Scientist: The target is a bacterial RNA polymerase sigma-70 region 4 domain-containing protein.

Target sequence: MDWEAKWQKLTPAQRLWLEVFGLQGLPDLDQRKVLSIVDSLPAREARVVRLKYGFEGTSSTLKEIGKKLIRADTGEIGVSKEIARLELKKALHRLKHPRRRKEWEEAKL

Starting minibinder: HEEDEDDDDDEEYEKLKKTIDKMYEIGMAIFFLYGKNKKYLPDVREVVDLLEKLKKLVESRADIKEIKELINELDAIWYKLLDKIIDNEDDDQ

A model of the two together, with the target as the first chain:
Amino acid sequence: MDWEAKWQKLTPAQRLWLEVFGLQGLPDLDQRKVLSIVDSLPAREARVVRLKYGFEGTSSTLKEIGKKLIRADTGEIGVSKEIARLELKKALHRLKHPRRRKEWEEAKL
Amino acid sequence: HEEDEDDDDDEEYEKLKKTIDKMYEIGMAIFFLYGKNKKYLPDVREVVDLLEKLKKLVESRADIKEIKELINELDAIWYKLLDKIIDNEDDDQ
């Protein structure tokens, strides 16, 4: 079985779903509706999610994402991989919040 | 105890089977993607082993409450694995 090919067939929305909700009920998802949910996050968190899961094309590593983020304390471009990871974890936690459950249900095909 | 084997249970087991089958396909993909890394192999193997157990429980029509509780345990194990993967993500070289 070519499991790498199966993983590559998952949409960005499904890859995000796996990291937000785990393996339970991996549905078919409307990509545009899921992206709308992502864009309801604080802008920096939304950008991290879009880059990480390939909503804008090829998925980025946390290191690559860090190079594109602006430091809140200095305004300079570039943060550590660890800061990008923290932003991603905050984003995933917010996306899991029950207040968004109706929007996620509406995103199911 | 009681023999509650009506059509409602059949529909529930069918939903559980479909859900678990889909989870198993993704779990196997995760196993081959991350299972080569010794840091993740124990957790990934546990996910797959639990999914195999869940498939058998549904096929044998085990207590639905027990199946759902085991799915919740799988979910917790999955989140632990995700945290580990995110914390230790390898950069492209």

Colleague: Every structure and outcome here is predicted, with no binding measurements involved.

Scientist: What does N72D do in the binder's third helix?

Colleague: It scores level with the starting design, which remains our reference. Asparagine and aspartate both just graze target Gln24, so the added charge probably has little to act on.

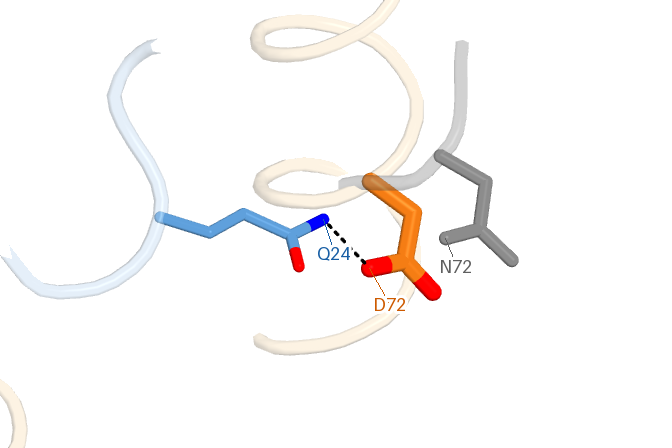
N72D beside target Gln24, with the old side chain gray, the new one orange and target residues blue. In every panel, a dashed line is a polar contact in that particular model; a bond that most other predictions lack is treated as absent in the text.

Scientist: And the opposite charge, N72R?

Colleague: Computed binding is again about unchanged, and Asn72 stays. Arginine finds no lasting partner on the target. With either charge tolerated, this position seems to contribute little.

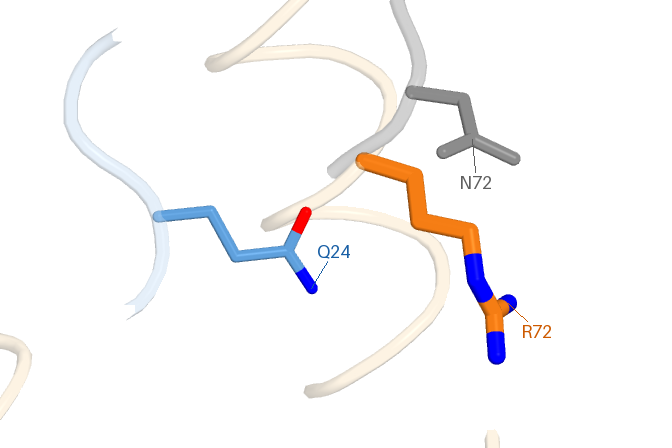
N72R near target Gln24.

Scientist: What about F32V, in the first helix?

Colleague: It ties with the reference and is not kept. Binder Phe32 rests against target Trp3, while the smaller valine touches Trp3, Glu4 and Trp7. Other contacts disappear, including binder Leu33 against target Trp7, so gains and losses may cancel.

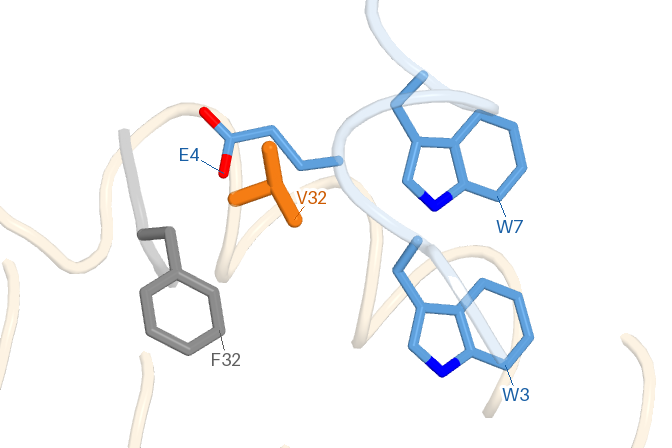
F32V with target Trp3, Glu4 and Trp7.

Scientist: How do K22Q and I71M fare together?

Colleague: This variant is predicted to bind better and becomes the reference. In helix 1, Gln22 preserves lysine's packing against target Leu26 and the hydrogen bond to its backbone. In helix 3, Met71 lies against target Gln24 as isoleucine does, but adds a hydrogen bond through its own backbone. Binder Asp75 also gains a hydrogen bond to Gln24. A better fit around that glutamine may explain the gain, though neither mutation can be credited alone.

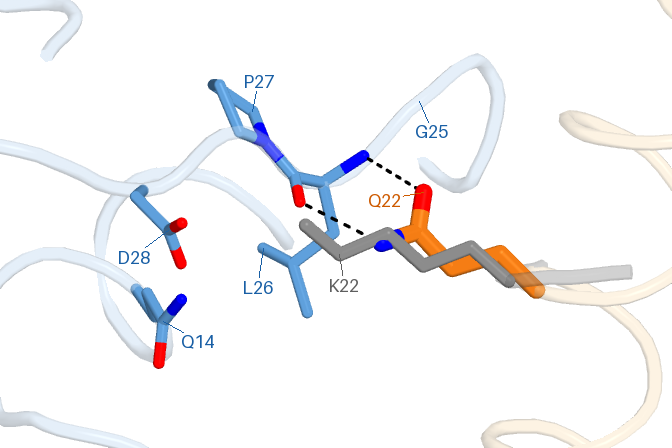
K22Q with target Gln14, Gly25, Leu26, Pro27 and Asp28.

Scientist: What happens with L82E, farther along helix 3?

Colleague: Computed binding goes down, so Leu82 stays. Leucine sits against target Glu19. Glutamate forms a salt bridge with target Lys96, but also puts its negative charge beside Glu19. That repulsion and the lost packing probably outweigh the new bridge.

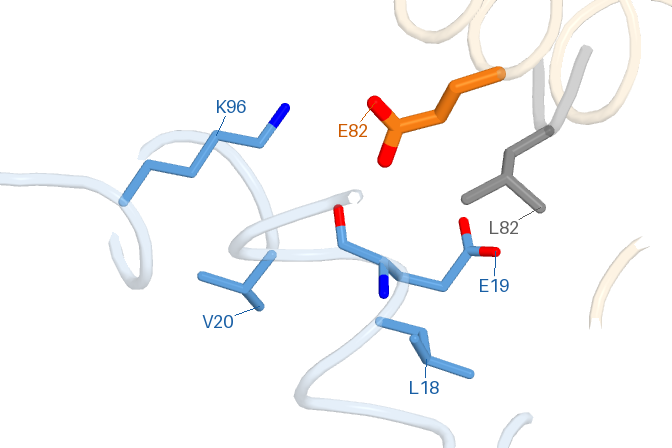
L82E with target Leu18, Glu19, Val20 and Lys96.

Scientist: And Y79F, in the same helix?

Colleague: It scores far above the reference and takes its place. Binder Tyr79 covers target Val20, Phe21 and Gly22 and hydrogen-bonds to their backbone. Phenylalanine keeps the packing without those bonds, while binder Asp90 gains a hydrogen bond to the backbone of target Leu62. The contacts don't readily explain so large a gain. Possibly, stripping water from tyrosine's hydroxyl costs more than its bonds repay.

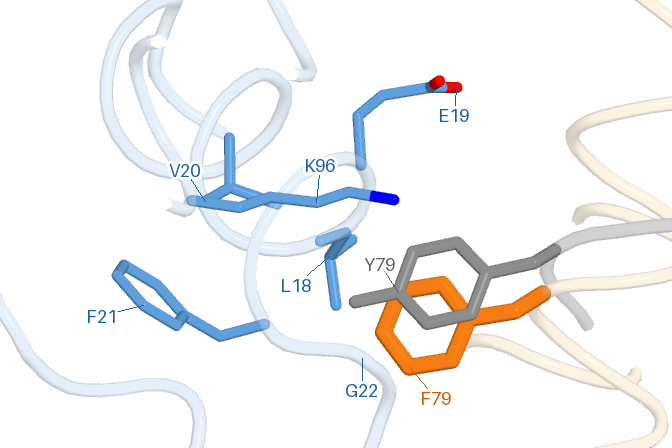
Y79F with target Leu18 through Gly22 and Lys96.

Scientist: What does D90G do in the binder's tail?

Colleague: Predicted binding holds steady, and the reference keeps Asp90. The aspartate hydrogen-bonds to the backbone of target Leu62 and Lys63 and leans on Lys81. Glycine retains only the bond from its own backbone to Lys81. The side chain thus looks dispensable, which argues against its Leu62 bond explaining the Y79F gain.

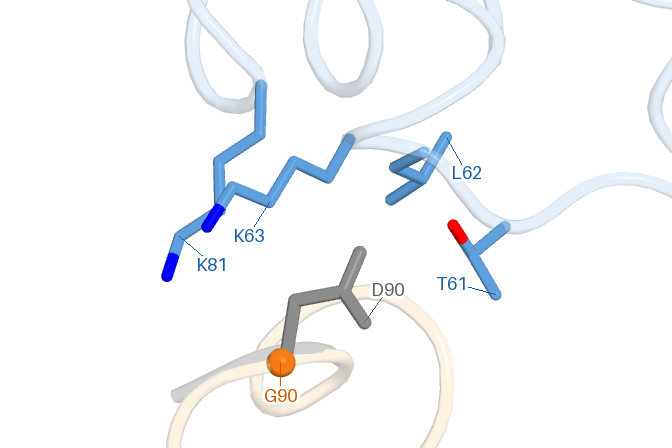
D90G with target Thr61, Leu62, Lys63 and Lys81.

Scientist: How about E25P with A29V, both in helix 1?

Colleague: The pair underperforms by a wide margin in silico and is dropped. Pro25 still touches target Trp3 but loses glutamate's salt bridge to Lys6. Val29, like alanine, meets target Trp3 and Trp7. Elsewhere, binder Gln22 lets go of target Leu26. Proline lacks the amide hydrogen a helix needs, and beta-branched valine is a poorer helix former than alanine, so distortion is plausible, but their effects can't be separated.

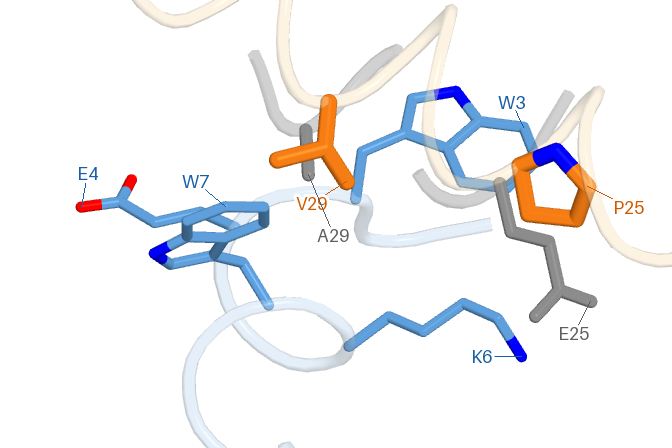
E25P and A29V with target Trp3, Glu4, Lys6 and Trp7.

Scientist: What about L33D, toward the end of that helix?

Colleague: It is predicted to bind worse, so leucine remains. Binder Leu33 lies against target Glu4 and Trp7, whereas aspartate hardly reaches Trp7. Binder Ala29 and Ile30 also lose contact with target Trp3 and Trp7, respectively. A carboxylate probably sits poorly beside an aromatic ring and another acid.

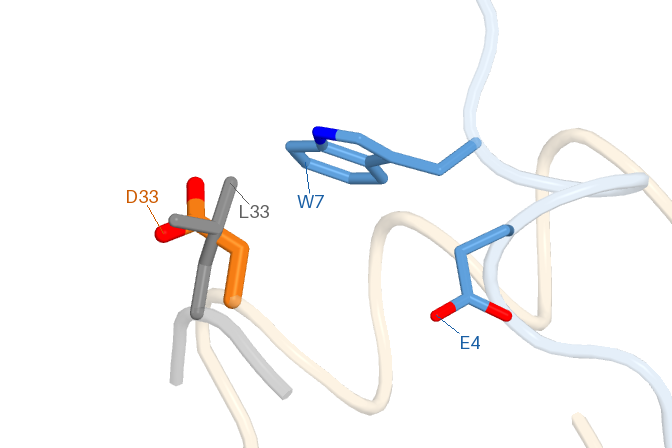
L33D beside target Glu4 and Trp7.

Scientist: And D75N combined with F79Y?

Colleague: That variant scores below the reference and is set aside. Asn75 gains contacts with target Phe21 and Gly22 but loses aspartate's hydrogen bond to Gln24, which also slips away from binder Met23, Met71's side chain and Asn72. Tyr79 again bonds to the target backbone at Val20 and Phe21. The result fits the earlier preference for phenylalanine, although D75N may contribute too.

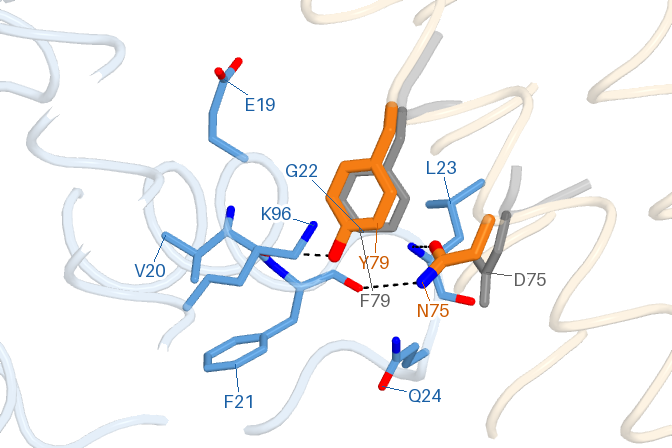
D75N and F79Y with target Glu19 through Gln24 and Lys96.

Scientist: What does Q22Y do?

Colleague: Computed binding falls, and Gln22 stays. Tyrosine still rests on target Leu26 but lacks the hydrogen bond to its backbone that both lysine and glutamine make. This suggests that a flexible hydrogen-bond donor suits this target loop better than a bulky ring.

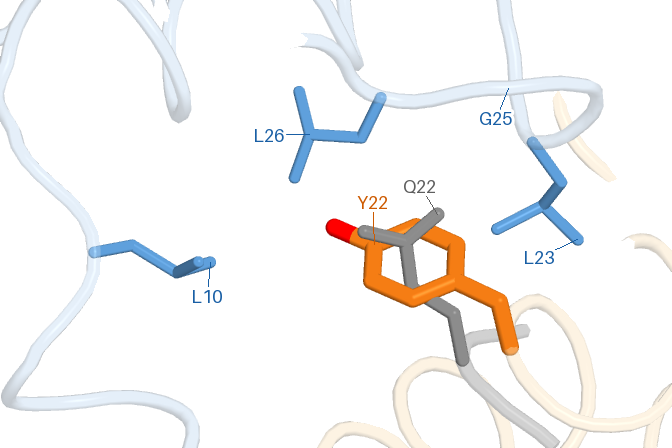
Q22Y with target Leu10, Leu23, Gly25 and Leu26.

Scientist: Back at binder position 33, what about L33T?

Colleague: It scores about the same as the reference, which is retained. Like aspartate, threonine gives up leucine's packing against target Glu4 and only brushes Trp7. Since this neutral residue is tolerated, the L33D penalty more likely comes from charge than from losing leucine's contacts.

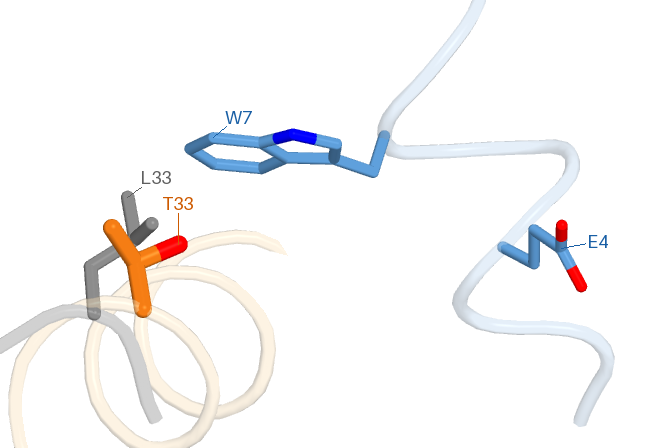
L33T beside target Glu4 and Trp7.

Scientist: How does Q22H with L82P turn out?

Colleague: It scores far below the reference and is discarded. The binder can't be placed reliably on the target, so there are no new contacts to interpret. In the reference, these positions hold target Leu26 and Glu19, respectively. Proline may disrupt helix 3, but histidine's share is unknown.

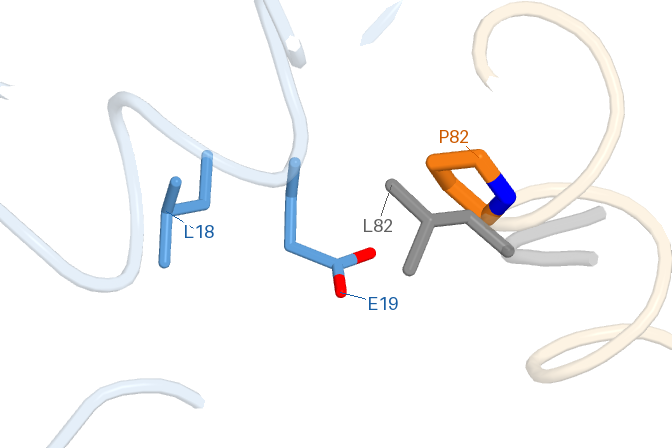
L82P with target Leu18 and Glu19.

Scientist: And Q22I with E89Y?

Colleague: This pair underperforms in silico, and neither mutation is kept. Ile22 loses the hydrogen bond to target Leu26 and scarcely touches it. In the binder's tail, Tyr89 gives up glutamate's salt bridge to target Lys52 and its bond to the Leu62 backbone. It instead hydrogen-bonds to target Glu19 and nestles against Lys52, Leu62 and Leu88. The new contacts apparently don't make up for the losses, though either mutation could be responsible.

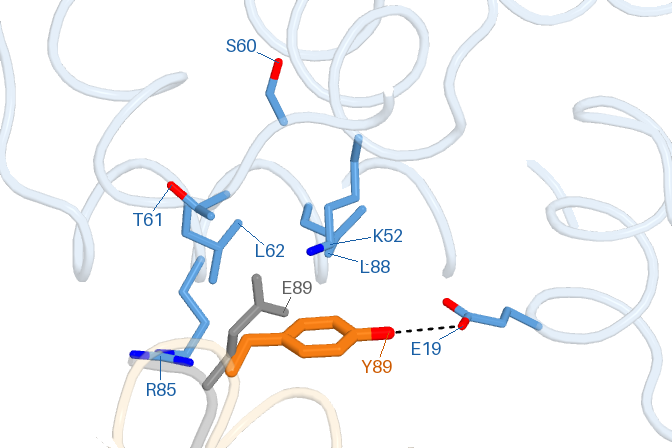
E89Y with target Glu19, Lys52, Ser60, Thr61, Leu62, Arg85 and Leu88.

Scientist: What happens with A29M?

Colleague: Computed binding goes up, making this the new reference. Methionine keeps alanine's contacts with target Trp3 and Trp7 and also reaches Lys6. Its long, flexible side chain suits a helix and probably fills the space along the tryptophans more fully. Neighbors adjust too: binder Thr19 meets target Gln24, and binder Ile30 shifts from target Trp7 to Leu23.

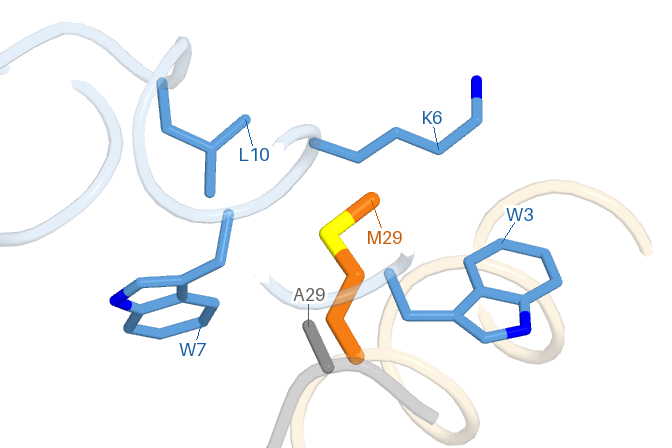
A29M with target Trp3, Lys6, Trp7 and Leu10.

Scientist: What about E89D together with D90G?

Colleague: The variant is on a par with the reference and isn't carried forward. Though shorter, Asp89 preserves the salt bridge to target Lys52 and both the packing and backbone bond at Leu62, and it also touches Thr61. Binder position 90 makes only glancing contact before and after. Either acid seems able to serve at position 89.

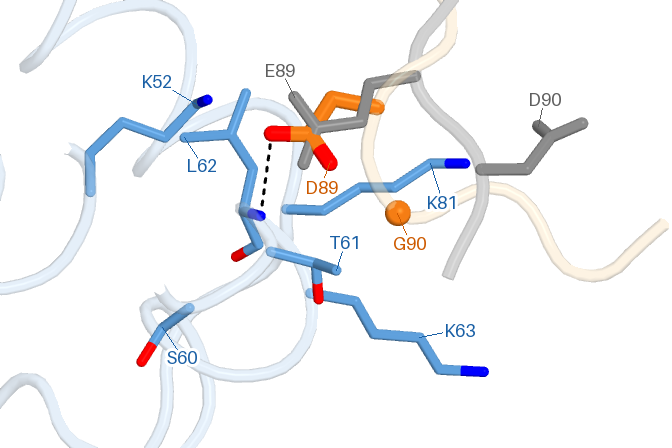
E89D and D90G with target Lys52, Ser60 through Lys63, and Lys81.

Scientist: And W78H, in helix 3?

Colleague: It is predicted to bind far worse, so Trp78 stays. Histidine still lies against target Gly22 and Leu23, but tryptophan's hydrogen bond to the Leu18 backbone is gone. Binder Gln22 also loses its hold on target Leu26. The larger indole likely fills this site while placing its donor where the smaller imidazole can't reach.

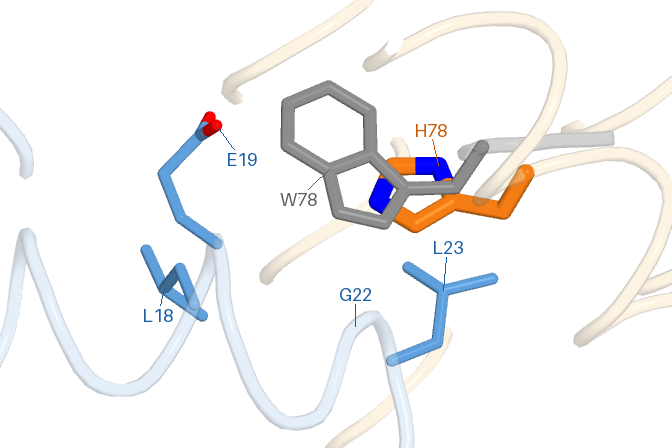
W78H with target Leu18, Glu19, Gly22 and Leu23.

Scientist: Which design comes out best overall?

Colleague: The one carrying K22Q, A29M, I71M and Y79F. It is predicted to bind far better than the starting design, with a confidently modelled interface.

Its sequence: HEEDEDDDDDEEYEKLKKTIDQMYEIGMMIFFLYGKNKKYLPDVREVVDLLEKLKKLVESRADIKEIKELMNELDAIWFKLLDKIIDNEDDDQ

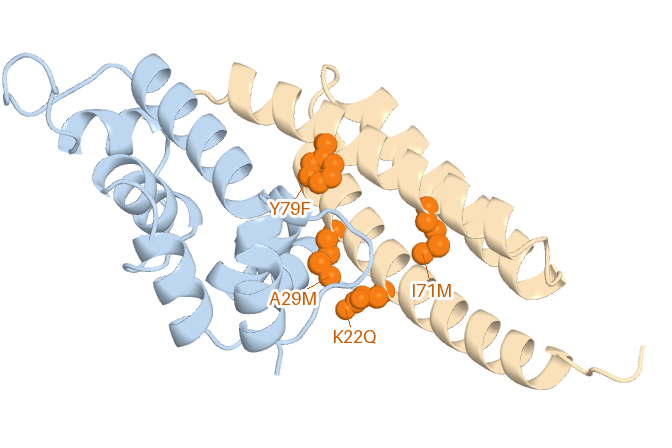
The final complex, with the target pale blue, the binder pale orange and side chains that differ from the start as orange spheres.

Scientist: So what does this target want from a binder?

Colleague: On binder helix 3, the predictions favor aromatic residues against the target stretch from Leu18 to Leu23: tryptophan at 78, with its bond to the target backbone, and phenylalanine over tyrosine at 79. Leucine suits position 82, beside target Glu19. Binder Met71 and Asp75 engage target Gln24, though neither is tested alone.

On helix 1, they favor a flexible donor such as glutamine at 22, for the target's Leu26 backbone, and methionine at 29, against target Trp3 and Trp7. In the tail, an acid at 89 maintains the pairing with target Lys52. Binder positions 32, 72 and 90 tolerate the mutations tried.

The predictions disfavor acids at binder positions 33 and 82, which face target glutamates, along with histidine at 78 and tyrosine at 22. Proline within either contacting helix also looks best avoided, although that evidence comes only from paired mutations.